# Substitutions in a minibinder against a fungal oxidoreductase

The target was an NADP-dependent oxidoreductase domain-containing protein from Agaricomycetes.

Target sequence: MTPEQPTTNMPYVRLGKSGLKVSRLILGCMSYGSPEWQGWVLNEEEGLKHIKSAYDMGINAFDTANVYSNGLSEIILGKAIKQHNLPRDEIVVMTKLWGTVGRSTSDGLFWSSTTEIESKRYANQQGLSRKHIFESIKHSLERLQLDYVDLLQCSSRFLLS

Starting binder: MKKEEELIEFIKDQDAPVVLHFSPDKGVLHLEVDDLDDGGRGDFYFPVRDKDKLRKVIRYFVKV

This is the structural model for those sequences.
Amino acid sequence: MTPEQPTTNMPYVRLGKSGLKVSRLILGCMSYGSPEWQGWVLNEEEGLKHIKSAYDMGINAFDTANVYSNGLSEIILGKAIKQHNLPRDEIVVMTKLWGTVGRSTSDGLFWSSTTEIESKRYANQQGLSRKHIFESIKHSLERLQLDYVDLLQCSSRFLLS
Amino acid sequence: MKKEEELIEFIKDQDAPVVLHFSPDKGVLHLEVDDLDDGGRGDFYFPVRDKDKLRKVIRYFVKV
């Protein structure tokens, strides 16, 4: 049962040439996960509050990636959707794949060479092979606790800080 | 407040929606702009005060 949502003055725009309508501002979830990954990253409790606040202010679109805190960012977004009863019909969920998702939250494997990740037994877990794409989507949906995402971005480009 | 004005004008100038990554502990507001038609992507960083809150940042755009 979806609670009645507050009204908003947030401008909404078409996402690219798709039929999807998104708030002009999209909440990025790179900052939600664990400070063990990067010291400025907020923990789950703060991430859940940020996502709720953004939705209440009219944001209907949320952007994450599987490498953010090695999956924990996706987990937090999924928890927020369930815990705050964010309406799935309205919200747009976007994630990304290319890089290696580490087995430990603190791993920084997206800076690692292909040879280094393979030596650590991450073969087939980087890039855009069919195998990596299918496995990555499967794991992202599990972490997000969703049956689908609205956009999947595939890029090797790493965010520079 | 000129920094906030520059941020607002930058976002108003984008045709595409803007992804906002924010942590009060980072010292910068990170904006991601994707042109889905040609696959281009831009990452932009604006200084913010550490005590700024997400609600304050978003409020600048809701008023627009």
């Amino acid at each position: 049962m979806t609670p009645e949502q507050p009204t908003t003055n947030m401008p909404y725009v078409r996402l690219g040439k798709s039929g999807l309508k998104v708030s002009r501002l999209i909440l990025g979830c790179m900052s939600y996960g664990s400070p063990e990954w990067q010291g400025w990253v907020l923990n789950e409790e703060e991430g859940l509050k940020h996502i709720k606040s953004a939705y209440d202010m009219g944001i209907n679109a949320f952007d994450t990636a599987n490498v953010y805190s090695n999956g924990l960012s996706e987990i937090i977004l999924g928890k927020a959707i369930k815990q705050h009863n964010l309406p799935r019909d309205e919200i747009v969920v976007m994630t990304k794949l290319w890089g290696t998702v580490g087995r430990s939250t603190s791993d920084g494997l997206f800076w690692s060479s292909t040879t280094e990740i393979e030596s650590k037994r991450y073969a087939n877990q980087q890039g855009l092979s069919r195998k990596h794409i299918f496995e990555s989507i499967k794991h992202s949906l599990e972490r997000l606790q969703l049956d689908y995402v609205d956009l999947l971005q595939c890029s090797s480009r790493f965010l520079l800080s | 407040m000129k920094k906030e004005e520059e941020l607002i004008e930058f976002i108003k100038d984008q045709d595409a929606p803007v992804v906002l990554h924010f942590s009060p502990d980072k010292g910068v507001l990170h904006l991601e702009v994707d042109d889905l038609d040609d696959g281009g992507r831009g990452d932009f960083y604006f200084p913010v005060r550490d005590k700024d809150k997400l609600r304050k940042v978003i409020r600048y755009f809701v008023k627009v």

All structures and effects on binding described here were computed, and none was measured.

## The binder's first strand and neighboring segments

The V18T/V19Y mutant scored above the starting design and became the running best. Both positions lay in the binder's first strand, which paired with a target strand. T18 kept valine's backbone hydrogen bonds to target R24 and I26 and added packing against target L25, while Y19, like the valine before it, rested on target I26 and D63. Binder P17 lost its contact with target R24, and binder H21 lost those with target G28 and M30. Threonine preserves the strand-friendly branching of valine, and tyrosine may suit a partly greasy, partly charged surface, but their contributions could not be separated.

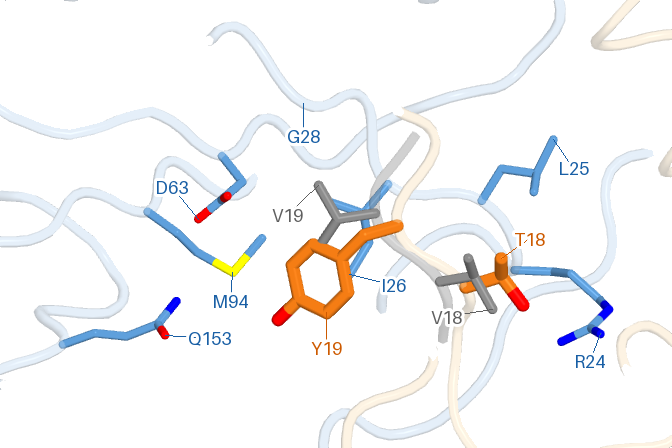
V18T/V19Y beside target R24, L25, I26 and D63, with old side chains in gray, new ones in orange and target residues in blue. In every panel, a dashed line is a polar contact in that particular model; a bond that most other predictions lack is treated as absent in the text.

E6D/K26T was strongly disfavored by the calculation. Position 6, in the binder's first helix, made no stable target contact with either residue. In the loop after the first strand, K26 had lain against target W40, and T26 did not. Lysine's long aliphatic stem can cover an indole ring, so shortening it may have contributed.

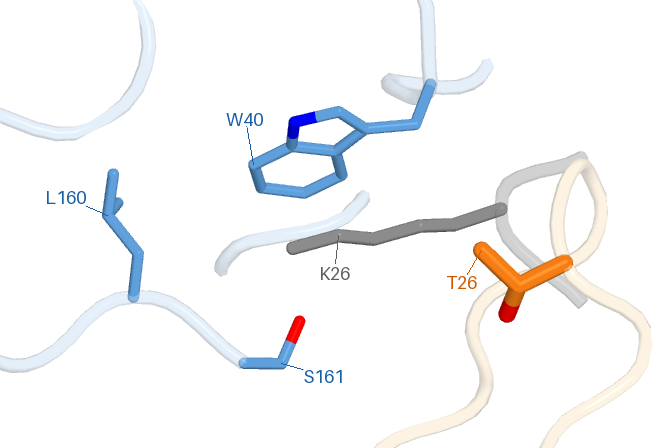
K26T near target W40, L160 and S161.

I11L/T18S came out far behind the running best in the prediction. Binder I11, in the first helix, had hydrogen-bonded to target R24 through its backbone, and T18 had paired with the target strand and touched target L25. The mutant could not be placed reliably on the target. Both substitutions removed β-branching, which might matter particularly for the strand residue.

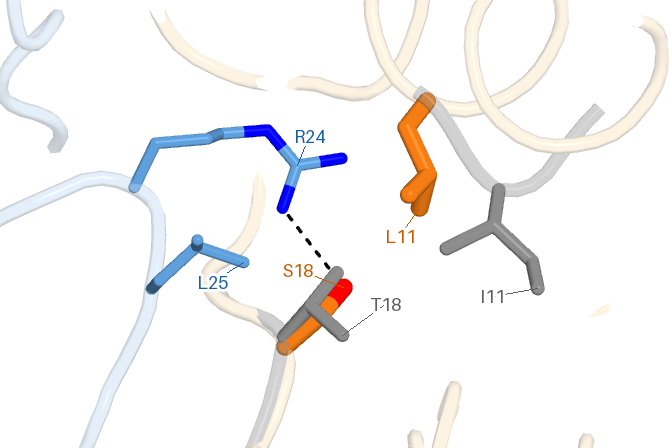
I11L/T18S with target R24 and L25.

D25I/K26T underperformed badly in silico. Both binder loop residues still touched target W40, I25 also reached target L42, and binder S23 gained a hydrogen bond to the backbone of target W40. These contacts did not explain the decline. Two adjacent β-branched residues may have fitted the loop poorly.

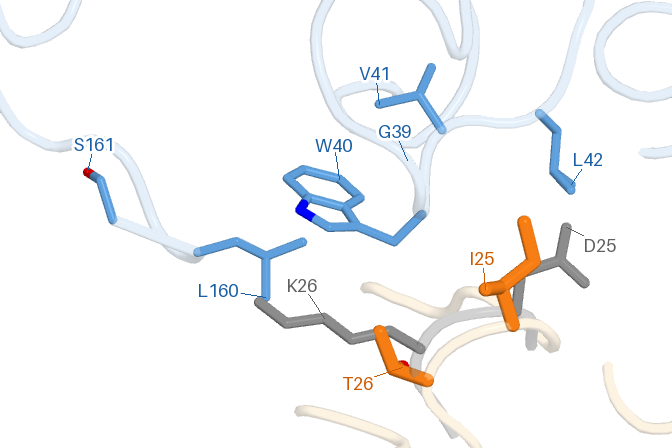
D25I/K26T beside target G39, W40 and L42.

Q14D/L20N was predicted to weaken binding sharply. Q14, in the binder loop before the first strand, had only grazed target R24, whereas L20 had packed against target L25 and formed backbone hydrogen bonds with target I26 and G28. No dependable binding mode emerged for the mutant. Asparagine is polar and a poor strand former, so it could have unsettled this pairing, although Q14D may also have contributed.

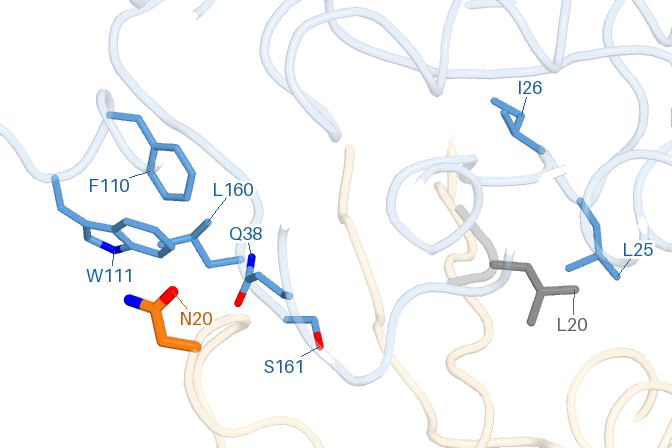
L20N, overlaid on the earlier design's pose, near target L25 and I26.

S23N/K26T scored far below the running best. Binder S23, at the end of the first strand, and K26 had both contacted target W40. The mutant's position on the target was too uncertain for new contacts to be assigned, so disruption around the tryptophan was only a possible explanation.

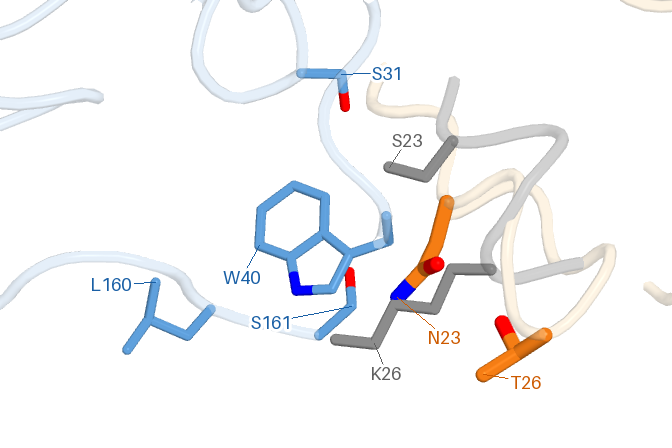
S23N/K26T near target S31 and W40.

## The binder's second helix and the W40 patch

K56S/K63F came out ahead in the prediction and was carried forward as the running best. Neither lysine, both in the binder's second helix, had made a lasting target contact, and S56 made none either. F63, however, packed against target N9 and M10, and neighboring binder V62 gained a contact with target P11. An aromatic ring pairs well with methionine and plausibly extended the interface onto this target loop, though K63F was not tested alone.

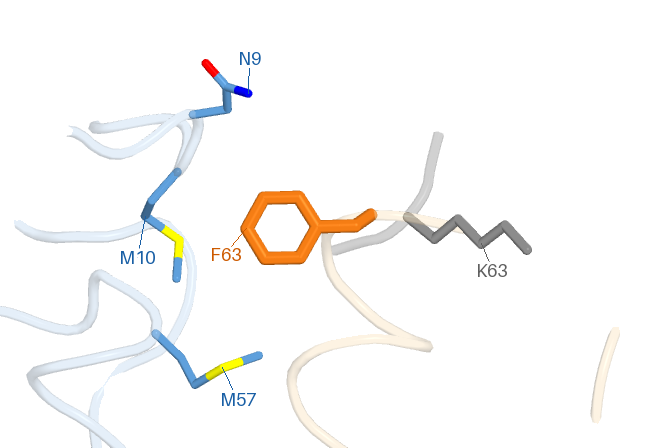
K63F beside target N9, M10 and M57.

The calculation heavily disfavored F22L/S23N. In the binder's first strand, L22 kept the backbone hydrogen bond to target S31 but lost phenylalanine's packing against target H50. N23 stayed on target W40 and added a hydrogen bond to target S31, while binder V62 lost contact with target L25. The new polar bond apparently did not compensate for the lost packing.

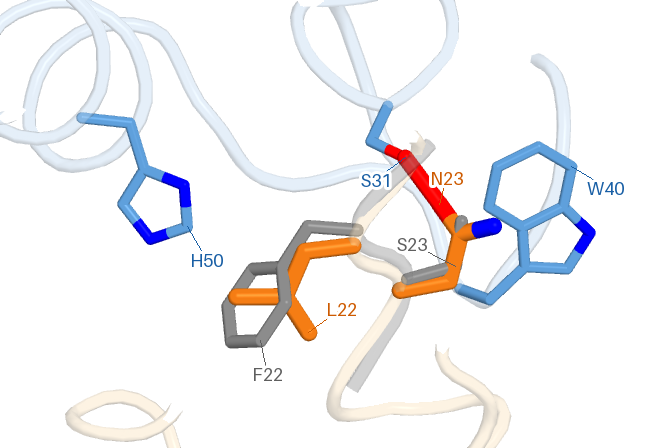
F22L/S23N with target S31, W40 and H50.

Q14E/I58R underperformed by a wide margin in silico. Binder E14 kept the backbone hydrogen bond that Q14 now made to target R24, and also packed against that residue. In the second helix, I58 had sat among target L25, A54, M57 and I59, of which R58 touched only M57. The binder shifted, gaining some contacts but losing others with target R24, L25 and H50. A charged side chain probably suited this hydrophobic pocket poorly.

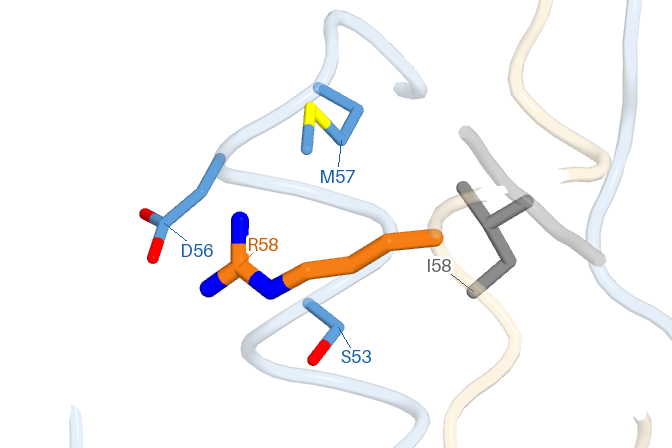
I58R near target S53, D56 and M57, with the old binder overlaid on the new pose.

K26L/R41Y scored below the running best. Binder L26 retained lysine's contact with target W40. In another binder loop, R41 had just brushed target S161, and Y41 packed against target R157 instead. The contacts offered no clear cause, although the mutant had given up two positive charges.

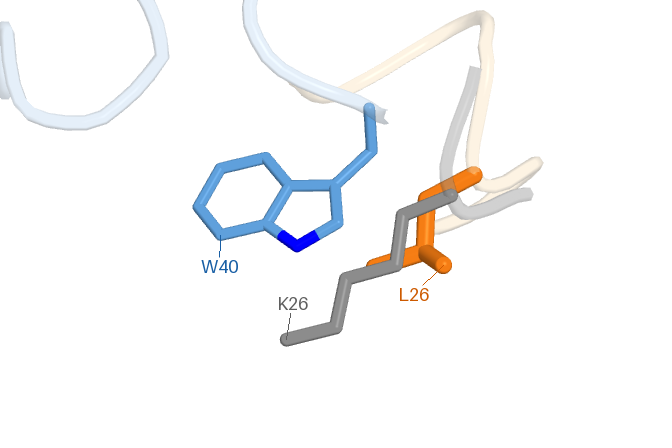
K26L beside target W40.

## Packing along the strand and helix

Y19I/V64Q was predicted to weaken binding. Binder I19 touched target I26 and D63, as tyrosine had, and the terminal position 64 made no steady contact before or after. Binder H21 and S23 even gained contacts, so there was no evident loss at the interface. A preference for tyrosine's larger, hydroxyl-bearing ring would fit both this mutant and V18T/V19Y, but remained an inference.

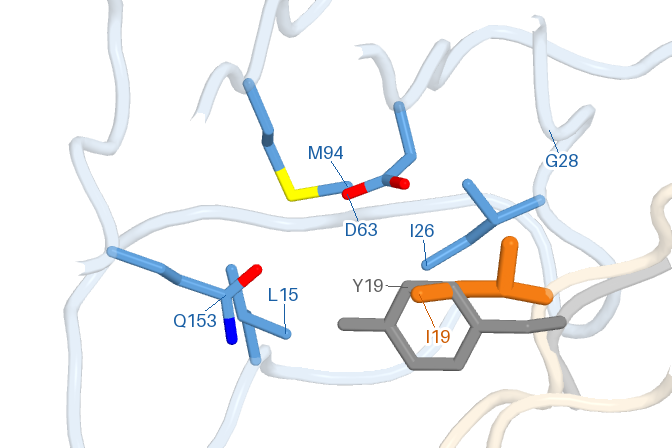
Y19I near target I26, D63, M94 and Q153.

L20I/F22L came out behind in the prediction. Binder I20 preserved the backbone pairing with target I26 and G28 and packed against target L25, and binder S23 gained a hydrogen bond to target W40. L22, however, made only marginal contact with target S31 and H50, and binder V62 again lost target L25. Both mutants containing F22L had thus loosened the contact with the target histidine, suggesting that the aromatic ring served better there.

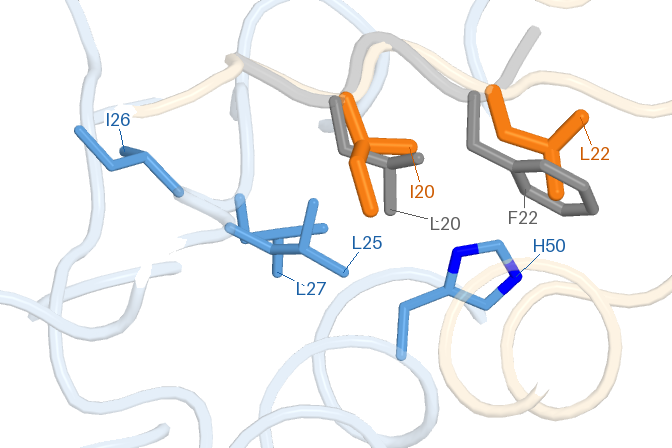
L20I/F22L with target L25, I26, L27 and H50.

L54W/V62W scored far below the running best. In the binder's second helix, W54 kept leucine's packing against target H50, added a hydrogen bond to it and reached target S53 and M57. W62 kept only target L25, losing M10 and P11. Binder I58 also lost target A54 and I59, and binder F61 lost target L25. The bulky indoles may have propped the helix away from its hydrophobic seat.

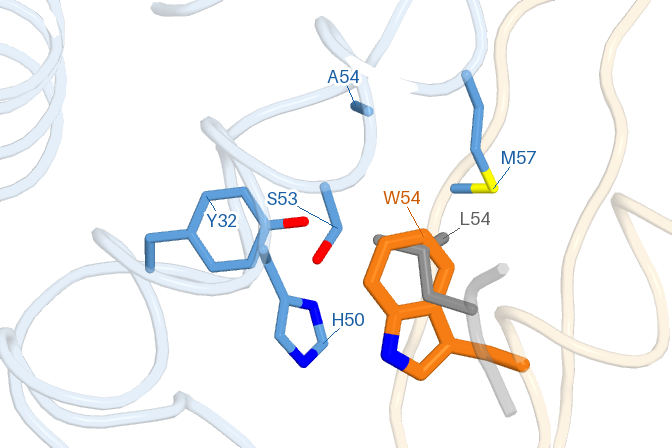
L54W near target H50, S53 and M57.

## The surface around R24 and the flanking loops

Q14D/D25I was strongly disfavored by the calculation. Binder D14 kept the backbone hydrogen bond to target R24, and I25 added target G39 to the existing W40 contact. Binder I11 gained packing against target R24, but binder K12 lost its hydrogen bond to that residue and binder V62 lost target L25. An acid near the arginine brought no evident benefit, and the small contact changes did not clearly account for so large a decline.

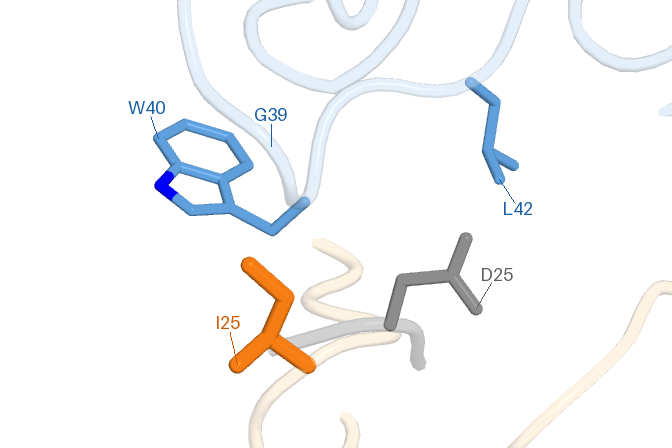
D25I beside target G39, W40 and L42.

Q14T/F63Y underperformed the running best in silico. Binder T14 lost the backbone hydrogen bond to target R24 and scarcely reached it, Y63 lost phenylalanine's packing against target N9 and M10, and binder P17 lost target V22 and I26. The added hydroxyl may have made the ring less suited to this patch, but either substitution could have been responsible.

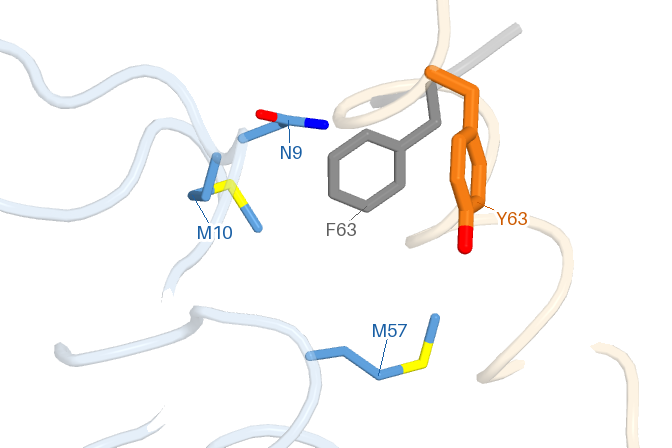
F63Y near target N9, M10 and M57.

For L20R/R41K, the prediction was much weaker binding. Binder L20 had paired with target I26 and G28, whereas binder R41 had hardly touched target S161. No trustworthy complex was obtained. R41K was conservative and peripheral, so a charge beside the hydrophobic target strand seemed the likelier cause, consistent with the result for the mutant containing L20N.

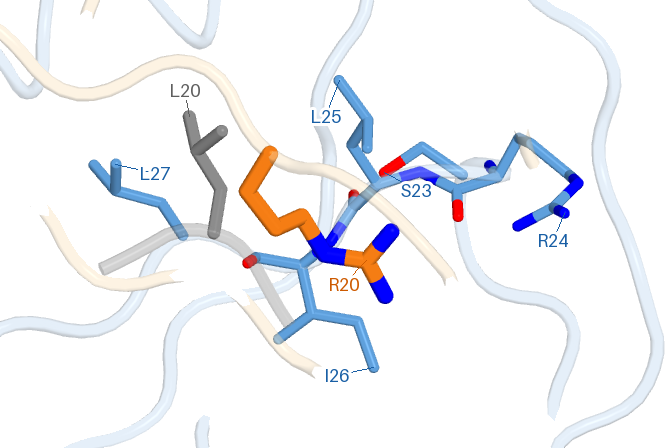
L20R, overlaid on the earlier design's pose, near target L25, I26 and L27.

T18W/H21V came out far behind in the prediction. In the running best, binder T18 had supplied backbone pairing with target R24 and I26, a further hydrogen bond to R24 and packing against target L25. Binder H21 had made only slight contact with target G28. The mutant had no reliable placement, possibly because tryptophan was too large for the space between the paired strands and their neighbors.

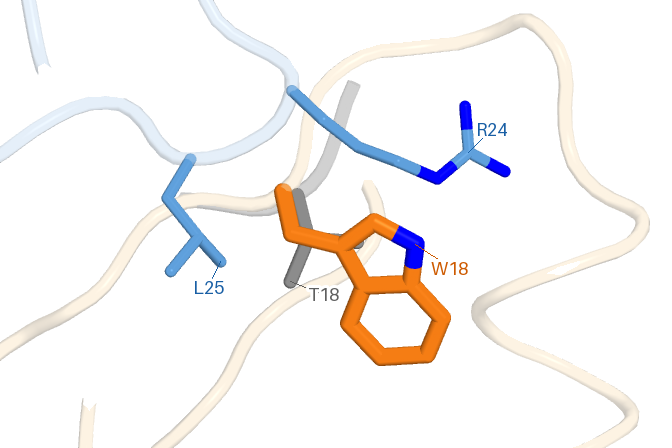
T18W beside target R24 and L25.

## The assembled interface

The best design overall carried V18T/V19Y/K56S/K63F. It scored above the starting design, and its interface was predicted with confidence.

Final binder: MKKEEELIEFIKDQDAPTYLHFSPDKGVLHLEVDDLDDGGRGDFYFPVRDKDKLRSVIRYFVFV

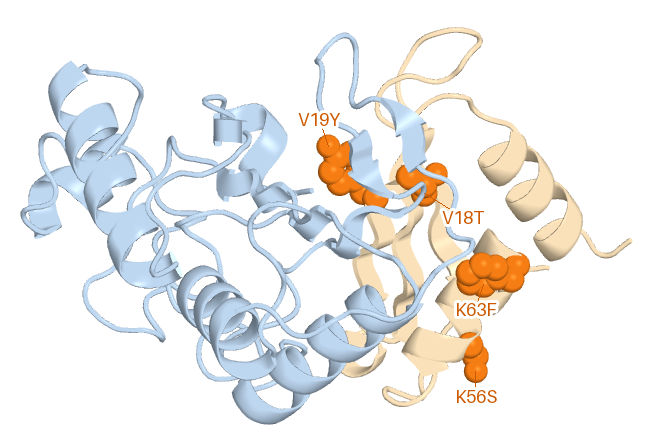
The final complex, with the target in pale blue, the binder in pale orange and side chains that differ from the start as orange spheres.

Because every mutant carried two substitutions, the preferences at single positions were inferred. The predictions favored a binder strand whose backbone paired with target R24, I26, G28 and S31. Along it, they favored a small β-branched residue at 18, tyrosine at 19 against target I26 and D63, leucine at 20, and phenylalanine at 22 against target H50. The preceding binder segment held target R24 through the backbone at 11, 12, 14 and 16, with glutamine preferred at 14. At the other end, binder S23, D25 and K26 lay against target W40, and binder P24 against target L42.

On the second helix, the predictions favored moderately sized hydrophobic residues: binder L54 against target H50, I58 among target L25, A54, M57 and I59, and V62 against target M10, P11 and L25. Phenylalanines at 61 and 63 completed this face, the latter reaching target N9 and M10.

The calculation disfavored mutants with polar or charged residues at 20 or 58, tryptophan at 18, 54 or 62, acids at 14, or replacements at 22, 23, 25 or 26. Added contacts alone did not ensure a better prediction, and the favored designs extended the interface while keeping both the strand pairing and the hydrophobic packing of the helix.